# Fitting a helical minibinder to a thermonuclease family protein

How can a small helical protein grip a surface that mixes oily side chains with positive charges? At this site on a thermonuclease family protein from Comamonadaceae, β-strands display isoleucine, leucine and proline beside lysine and arginine. A binder must cover the nonpolar groups while leaving the charged ones access to water or a partner.

Target sequence: MMPTRALVAAASAAFFWTIPVAAQQFDVKVIGVADGDTLNVLVFDGAVKTPRRVRLSGIDAPEKAQPFGMVARQALSHLAYGRMGRMDCRSTDQYGRSVCMVRVDGVDVGLRMIEQGLAWHYKRYASTQPRQEAGSYAVAELNARASKAGLWRELGTAAEPVPPWEWRRVPSNASALKN

Starting binder: MTEEEKELARKKEKFKENVEKYFRDHEFTPKDRASLLQLLKDALESDDQKEVDNLADVLKELAEEALERQAKQ

The two are predicted to dock like this:
Amino acid sequence: MMPTRALVAAASAAFFWTIPVAAQQFDVKVIGVADGDTLNVLVFDGAVKTPRRVRLSGIDAPEKAQPFGMVARQALSHLAYGRMGRMDCRSTDQYGRSVCMVRVDGVDVGLRMIEQGLAWHYKRYASTQPRQEAGSYAVAELNARASKAGLWRELGTAAEPVPPWEWRRVPSNASALKN
Amino acid sequence: MTEEEKELARKKEKFKENVEKYFRDHEFTPKDRASLLQLLKDALESDDQKEVDNLADVLKELAEEALERQAKQ
Repeated sequence: MMPTRALVAAASAAFFWTIPVAAQQFDVKVIGVADGDTLNVLVFDGAVKTPRRVRLSGIDAPEKAQPFGMVARQALSHLAYGRMGRMDCRSTDQYGRSVCMVRVDGVDVGLRMIEQGLAWHYKRYASTQPRQEAGSYAVAELNARASKAGLWRELGTAAEPVPPWEWRRVPSNASALKN
Repeated sequence: MTEEEKELARKKEKFKENVEKYFRDHEFTPKDRASLLQLLKDALESDDQKEVDNLADVLKELAEEALERQAKQ
């Protein structure tokens, strides 16, 4: 004869107080510059420092293997390397980089890269860029073109700048970048 | 390879050895281990010797701070 088992069902109501954490702004130190639109930073969270790779939101700079790539890298380094900053992060890209706007000494370094003619406003894929910021970047590019800053000195010449998103479409260029 | 490229490669190998030694000699929390591995990735991807040297200093700083935090517990 099998013994009868009483199954006691305990019903528990769990209330989870979830507070949405929307803290997308961070104090950082710039500890490396990979190219004209990519930084390595230390993110400060109290006493803890966490390294993070950051892609500058709303810009696209020449790749290192592309003409002007090393000039763009050097310009970003002069703006940011070794300095404290504040970043506003909007997303993570397919490479695991945080996509952020970064300010150093009150200067939006992505905007400054465009103003110097060393990066494009990346309008087609800047879906997370706030409207006022995107407008400022668009104006900055127009002004850089009109004043023939940086890259724009070569507009209409045999050395005319090729946008990085076009340059990457050539299979040999895309392969070199990924390796 | 140029002499600069050979020296860069040597610095990257030393960086990797230093990370491996930290993991061999100590236990890190998952978060701290991920931080040290991110520095290794950054160093291996760099083409600038000065940047690799600076990352090595950051590696030492973060590893020592992590071990100090663990010792307080």

All structures and outcomes here are computed, with nothing measured in the laboratory.

The 73-residue binder meets the target mainly through helices 2 and 3 and the loop between them. Each round mutates the binder and compares it with the parent sequence, the best design so far.

## Round 1: K31Y/E51Y/N54I

Introducing K31Y/E51Y/N54I is predicted to lower binding sharply. In the parent, helix 2 residue K31 only grazes the target. On helix 3, E51 pairs with target R73 and hydrogen-bonds to the backbone of target V33, while N54 hydrogen-bonds to target Y81. Tyrosine lacks the charge and isoleucine cannot hydrogen-bond through its side chain, but the variant has no reliable pose, and no single mutation can be blamed.

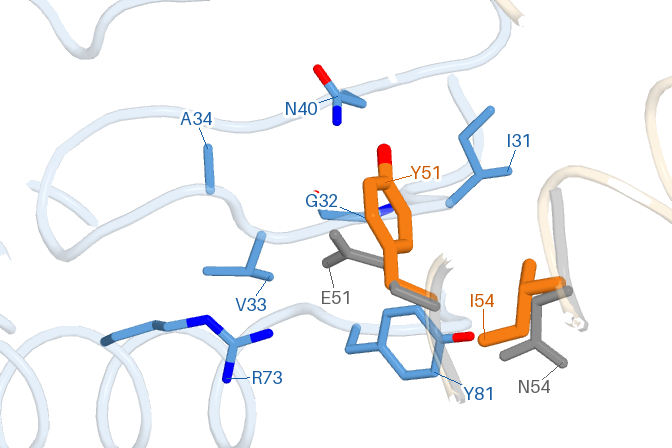
E51Y/N54I overlaid on the parent pose near target V33, R73 and Y81, with old side chains gray, new ones orange and target residues blue. Only one of the repeated predictions is pictured each time, with dashes for its possible hydrogen bonds; a bond that most other predictions lack is treated as absent in the text.

## Round 2: E61R

E61R probably makes a much worse binder. On helix 3, E61 forms a salt bridge with target K49. Arginine would replace that attraction with repulsion, which may explain why the model no longer places the binder with confidence.

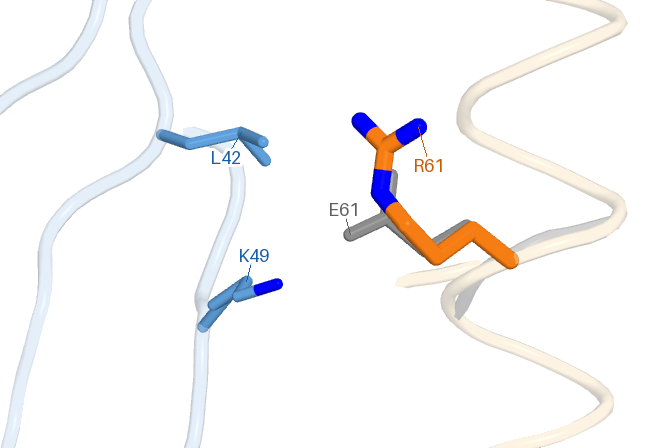
E61R overlaid on the parent pose beside target L42 and K49.

## Round 3: K31I/D48Q/E65W

The predicted verdict on K31I/D48Q/E65W is greatly worsened binding. Besides changing peripheral K31, it neutralizes loop residue D48, which pairs with target R73, and helix 3 residue E65, which pairs with target K49. No dependable pose emerges, and the effects of lost charge and added bulk cannot be separated.

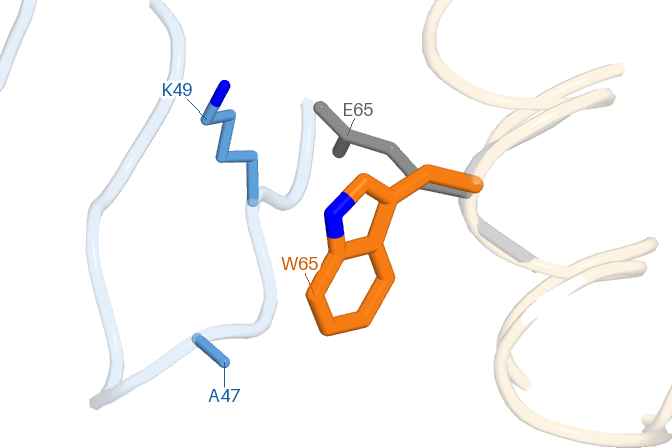
E65W overlaid on the parent pose near target A47 and K49.

## Round 4: Q38P/E45L/D47R

Introducing Q38P/E45L/D47R is expected to weaken binding severely. On helix 2, Q38 rests against target P51 and E45 pairs with target R53, while loop residue D47 pairs with target K64. Proline tends to disrupt helices, leucine removes a charge and arginine reverses one. Any of these could leave the pose unresolved, as it is here.

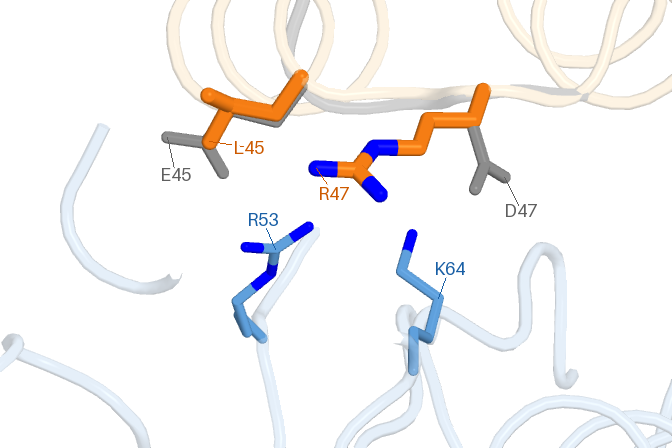
D47R and E45L overlaid on the parent pose near target R53 and K64.

## Round 5: S35N

S35N is likely a far poorer binder. The small S35 on helix 2 lies against target P51. Asparagine is larger and less comfortable in a helix, so it may fit this close approach badly, though the variant's pose is too uncertain to confirm that.

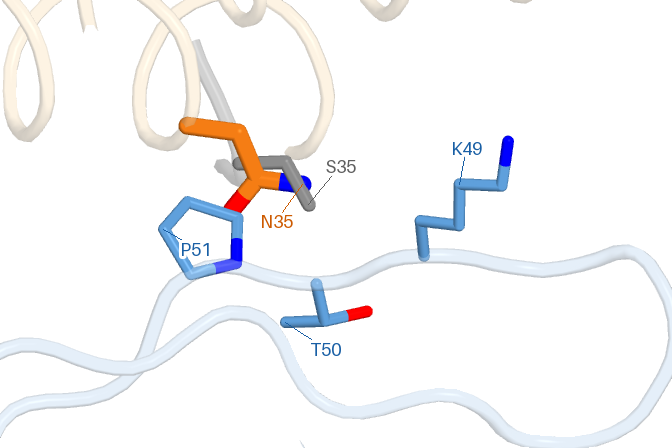
S35N beside target K49, T50 and P51.

## Round 6: S35T/E45P/E65N

For S35T/E45P/E65N, predicted binding is much worse. Threonine adds a branch beside target P51, proline enters helix 2, and the acids facing target R53 and K49 both disappear. With no trustworthy pose, these liabilities cannot be ranked.

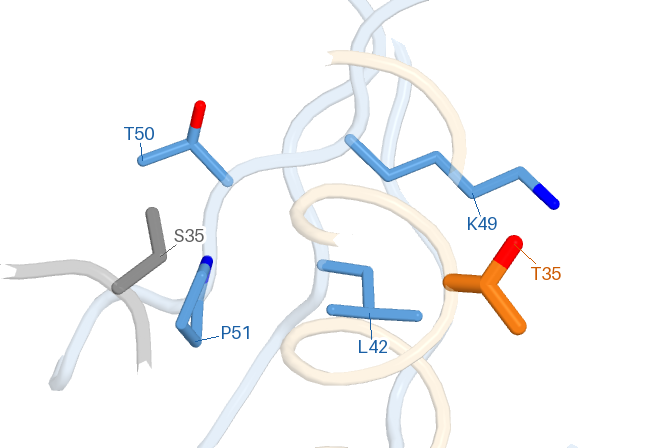
S35T overlaid on the parent pose near target L42, K49, T50 and P51.

## Round 7: L62M

Introducing L62M is predicted to lower binding greatly. On helix 3, L62 sits against target K49 and P51. Methionine is also nonpolar, yet the binder loses its well-defined placement. Leucine's compact, branched shape may matter, although the contacts do not explain so large an effect.

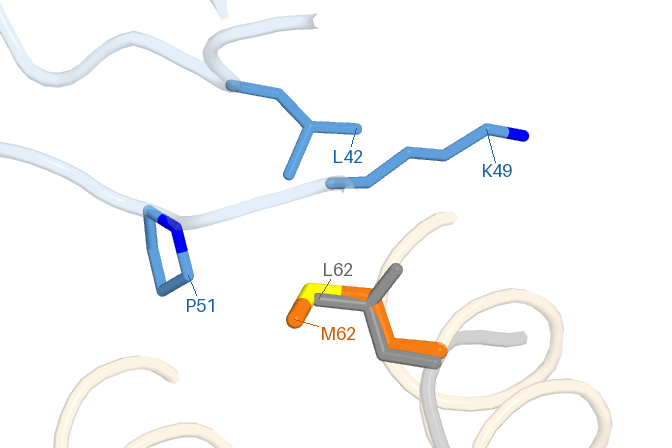
L62M beside target L42, K49 and P51.

## Round 8: E27T/Q38M/V58I

E27T/Q38M/V58I probably makes a better binder. Loop position 27 has no lasting target contact before or after. M38 on helix 2 keeps glutamine's contact with target P51, and I58 on helix 3 keeps valine's with target I31 and L42. Both offer more nonpolar surface to nonpolar partners, a plausible benefit, though no mutation is tested alone.

Elsewhere, binder E51 now touches target Y81, and D47 replaces D48 as a partner of target R73. Binder N54 loses its hydrogen bond, and binder K41 approaches the like-charged target R53. This variant becomes the parent sequence.

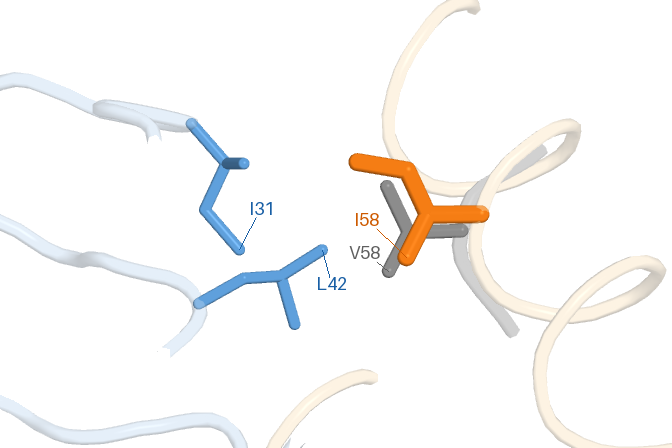
V58I beside target I31 and L42.

## Round 9: D47M

The computed verdict on D47M is sharply worsened binding. Methionine cannot reproduce the salt bridge from this loop position to target R73, and no credible pose remains. Aspartate probably matters for its charge, and perhaps also for shaping the loop.

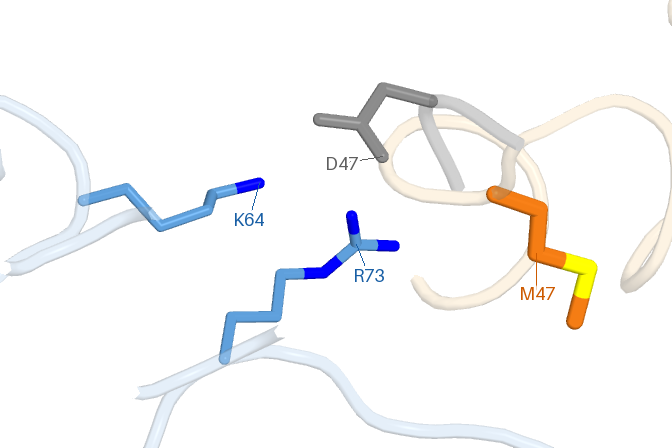
D47M overlaid on the parent pose near target K64 and R73.

## Round 10: L39I

Introducing L39I is expected to lower binding. On helix 2, isoleucine retains leucine's contact with target P51 and also reaches target N40, but the pose shifts. Binder S35 and M38 leave target P51, while binder K31 hydrogen-bonds to target T92 and S98 and nears the positive target R52. Moving the side-chain branch toward the backbone seems to unseat the helix, and the new contacts do not compensate.

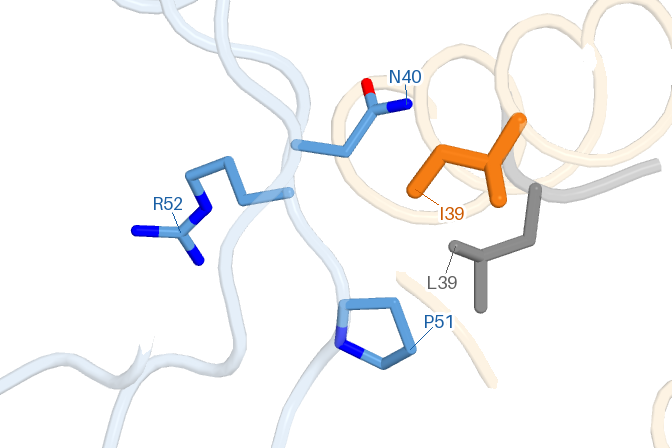
L39I near target N40, P51 and R52, with the old binder overlaid on the new pose.

## Round 11: M38V

M38V is probably a worse binder. Valine still touches target P51, and binder D48 regains its salt bridge with target R73, so the contacts do not account for the decline. A short, β-branched residue may cover the proline less well or destabilize helix 2.

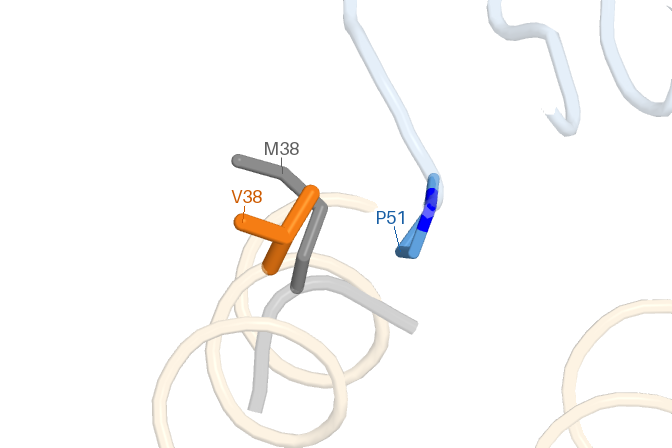
M38V beside target P51.

## Round 12: K31R/L62F/E65F

With K31R/L62F/E65F, modelled binding worsens drastically. Position 31, at the edge of the interface, keeps its charge. Helix 3 acquires aromatic rings in place of the leucine against target K49 and P51 and an acid paired with target K49. Crowding is possible, but the pose is undetermined and the cause cannot be isolated.

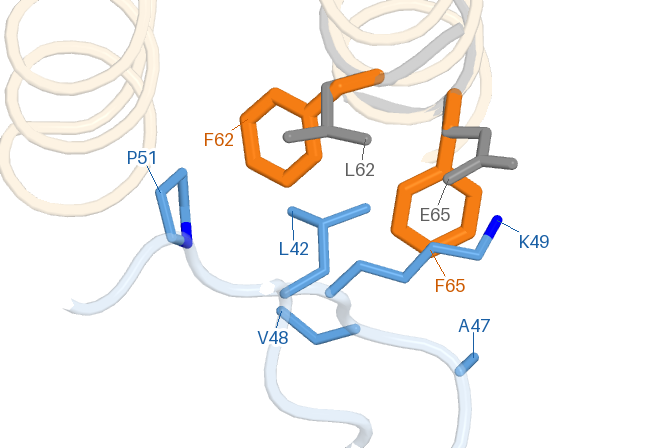
L62F/E65F overlaid on the parent pose near target L42, K49 and P51.

## Round 13: D42F

Introducing D42F is predicted to raise binding greatly. On helix 2, D42 touches target N40 and forms a salt bridge with target R53. Phenylalanine gives up that bridge but lies against both residues and extends to target I31. Its ring can cover the isoleucine and the flank of the arginine, which apparently outweighs an ion pair.

Binder L62 also reaches target L42 and binder N54 recovers its hydrogen bond to target Y81, while binder E51 loses its bridge to target R73. D42F joins the parent sequence.

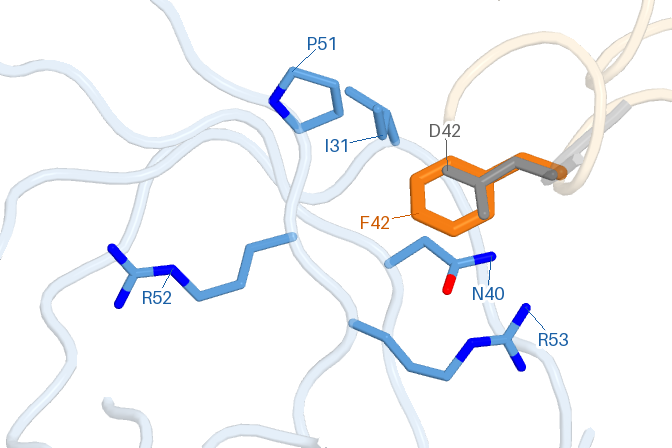
D42F among target I31, N40, P51, R52 and R53.

## Round 14: K50E

K50E is probably a neutral change. Either side chain at this helix 3 position merely brushes target Y81, so reversing the charge plausibly matters little. Binder F42 gains a contact with target R52, to no evident benefit, and the parent is retained.

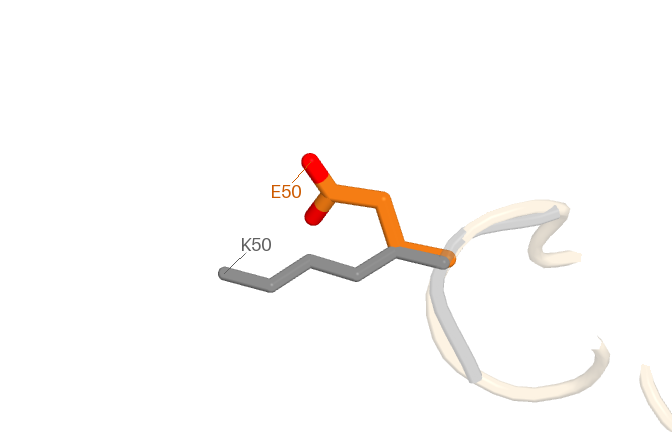
K50E, with no target residue close enough to draw.

## Round 15: E65A

The predicted verdict on E65A is steady binding. Alanine abandons the salt bridge from helix 3 to target K49, perhaps tolerably because binder E61 still pairs with that lysine. Binder E51 loses its backbone hydrogen bond and L62 its contact with target L42, while F42 touches target R52. Losing this acid alone thus seems unlikely to explain rounds 3, 6 and 12. The parent stays.

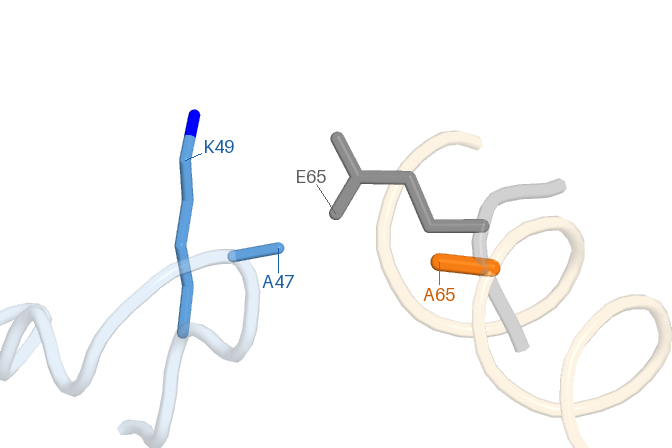
E65A near target A47 and K49.

## Round 16: N18T/M38Q/D53S

Introducing N18T/M38Q/D53S is expected to leave binding intact. Positions 18 on helix 1 and 53 on helix 3 make no persistent target contact. Q38 touches target P51 as methionine does, binder F42 adds contacts with target P51 and R52, and binder K41 moves away from target R53. Position 38 may therefore need length more than hydrophobicity, although the accompanying mutations could mask a cost. The parent is unchanged.

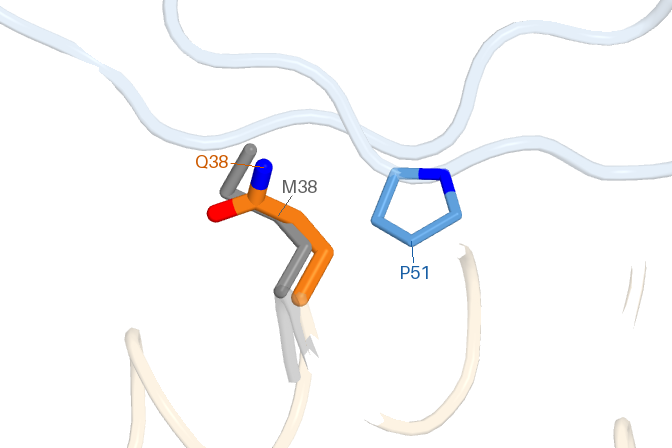
M38Q beside target P51.

## Round 17: E51T

E51T likely makes a weaker binder. From helix 3, E51 lies against target G32 and Y81 and hydrogen-bonds to the backbone of target V33. Threonine only skims target I31 and Y81. Since the parent already lacks this residue's bridge to target R73, the cost probably reflects lost reach, packing and hydrogen bonding together.

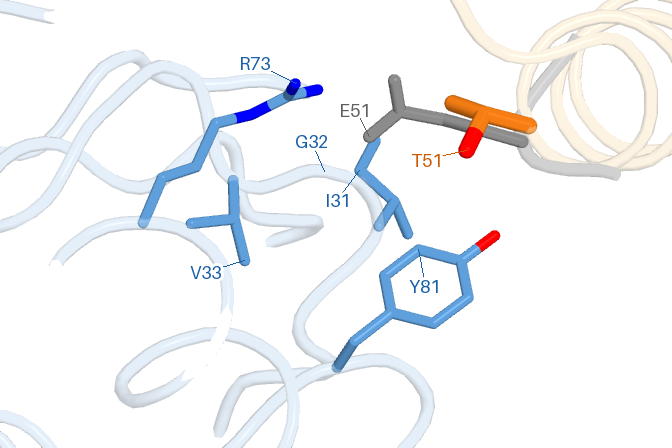
E51T near target I31, G32, V33, R73 and Y81.

## Round 18: S35I/F42S/E45W

For S35I/F42S/E45W, predicted binding is far worse. All lie on helix 2, and the pose shifts. I35 touches target L42 and K49 as well as P51. S42 trades the ring's packing for hydrogen bonds to target N40 and the backbone of target I31. W45 exchanges the salt bridge with target R53 for a backbone hydrogen bond to target K64.

Binder L39 slides from target P51 to I31, and binder E51 and N54 lose their hydrogen bonds. Removing the ring is a plausible contributor, but is not tested alone.

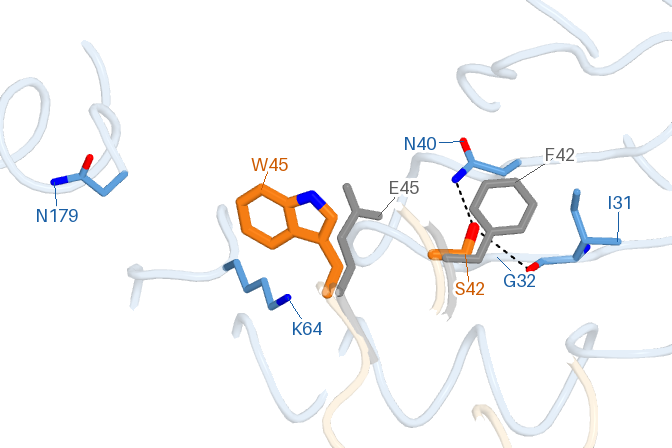
F42S and E45W near target I31, N40 and K64, with the old binder overlaid on the new pose.

## The design carrying E27T/Q38M/D42F/V58I

The best design comes from round 13. It has a confidently modelled interface and is predicted to bind far better than the starting binder.

Final binder: MTEEEKELARKKEKFKENVEKYFRDHTFTPKDRASLLMLLKFALESDDQKEVDNLADILKELAEEALERQAKQ

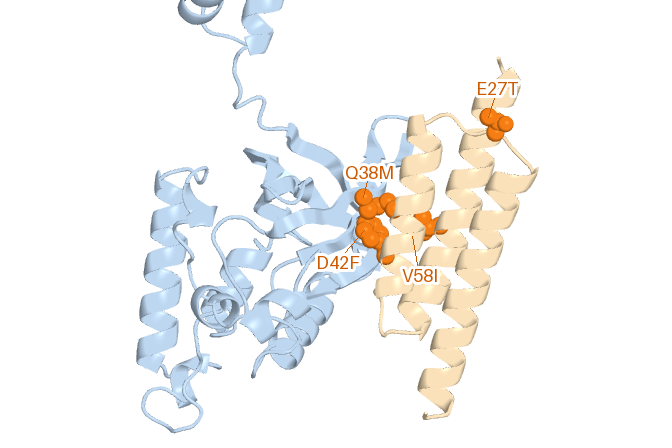
The final complex, with the target pale blue, the binder pale orange and side chains that differ from the start as orange spheres.

## What this target wants from a binder

The predictions favor a closely fitted nonpolar center over target I31, L42 and P51. An aromatic ring at binder position 42, spanning target I31, N40 and R53, gives the clearest gain. Around it, the favored residues are leucine at 39 and 62, a small serine at 35, and a long methionine or glutamine at 38. Binder L55 and I58 also cover target I31, though the isoleucine's own contribution is untested.

At the rim, the predictions favor acids at binder positions 47 and 61, facing target R73 and K49, and a glutamate at 51 that reaches the target's V33 backbone. Binder E45 pairs with target R53 and binder N54 hydrogen-bonds to target Y81, but neither is tested alone. Binder position 50 tolerates charge reversal, and 65 tolerates alanine.

The changes to avoid, by these predictions, are a positive charge at binder position 61, a nonpolar replacement at 47, a shorter side chain at 38 or 51, and a larger one at 35. Even conservative swaps need caution around target P51, where L39I and L62M both lower predicted binding.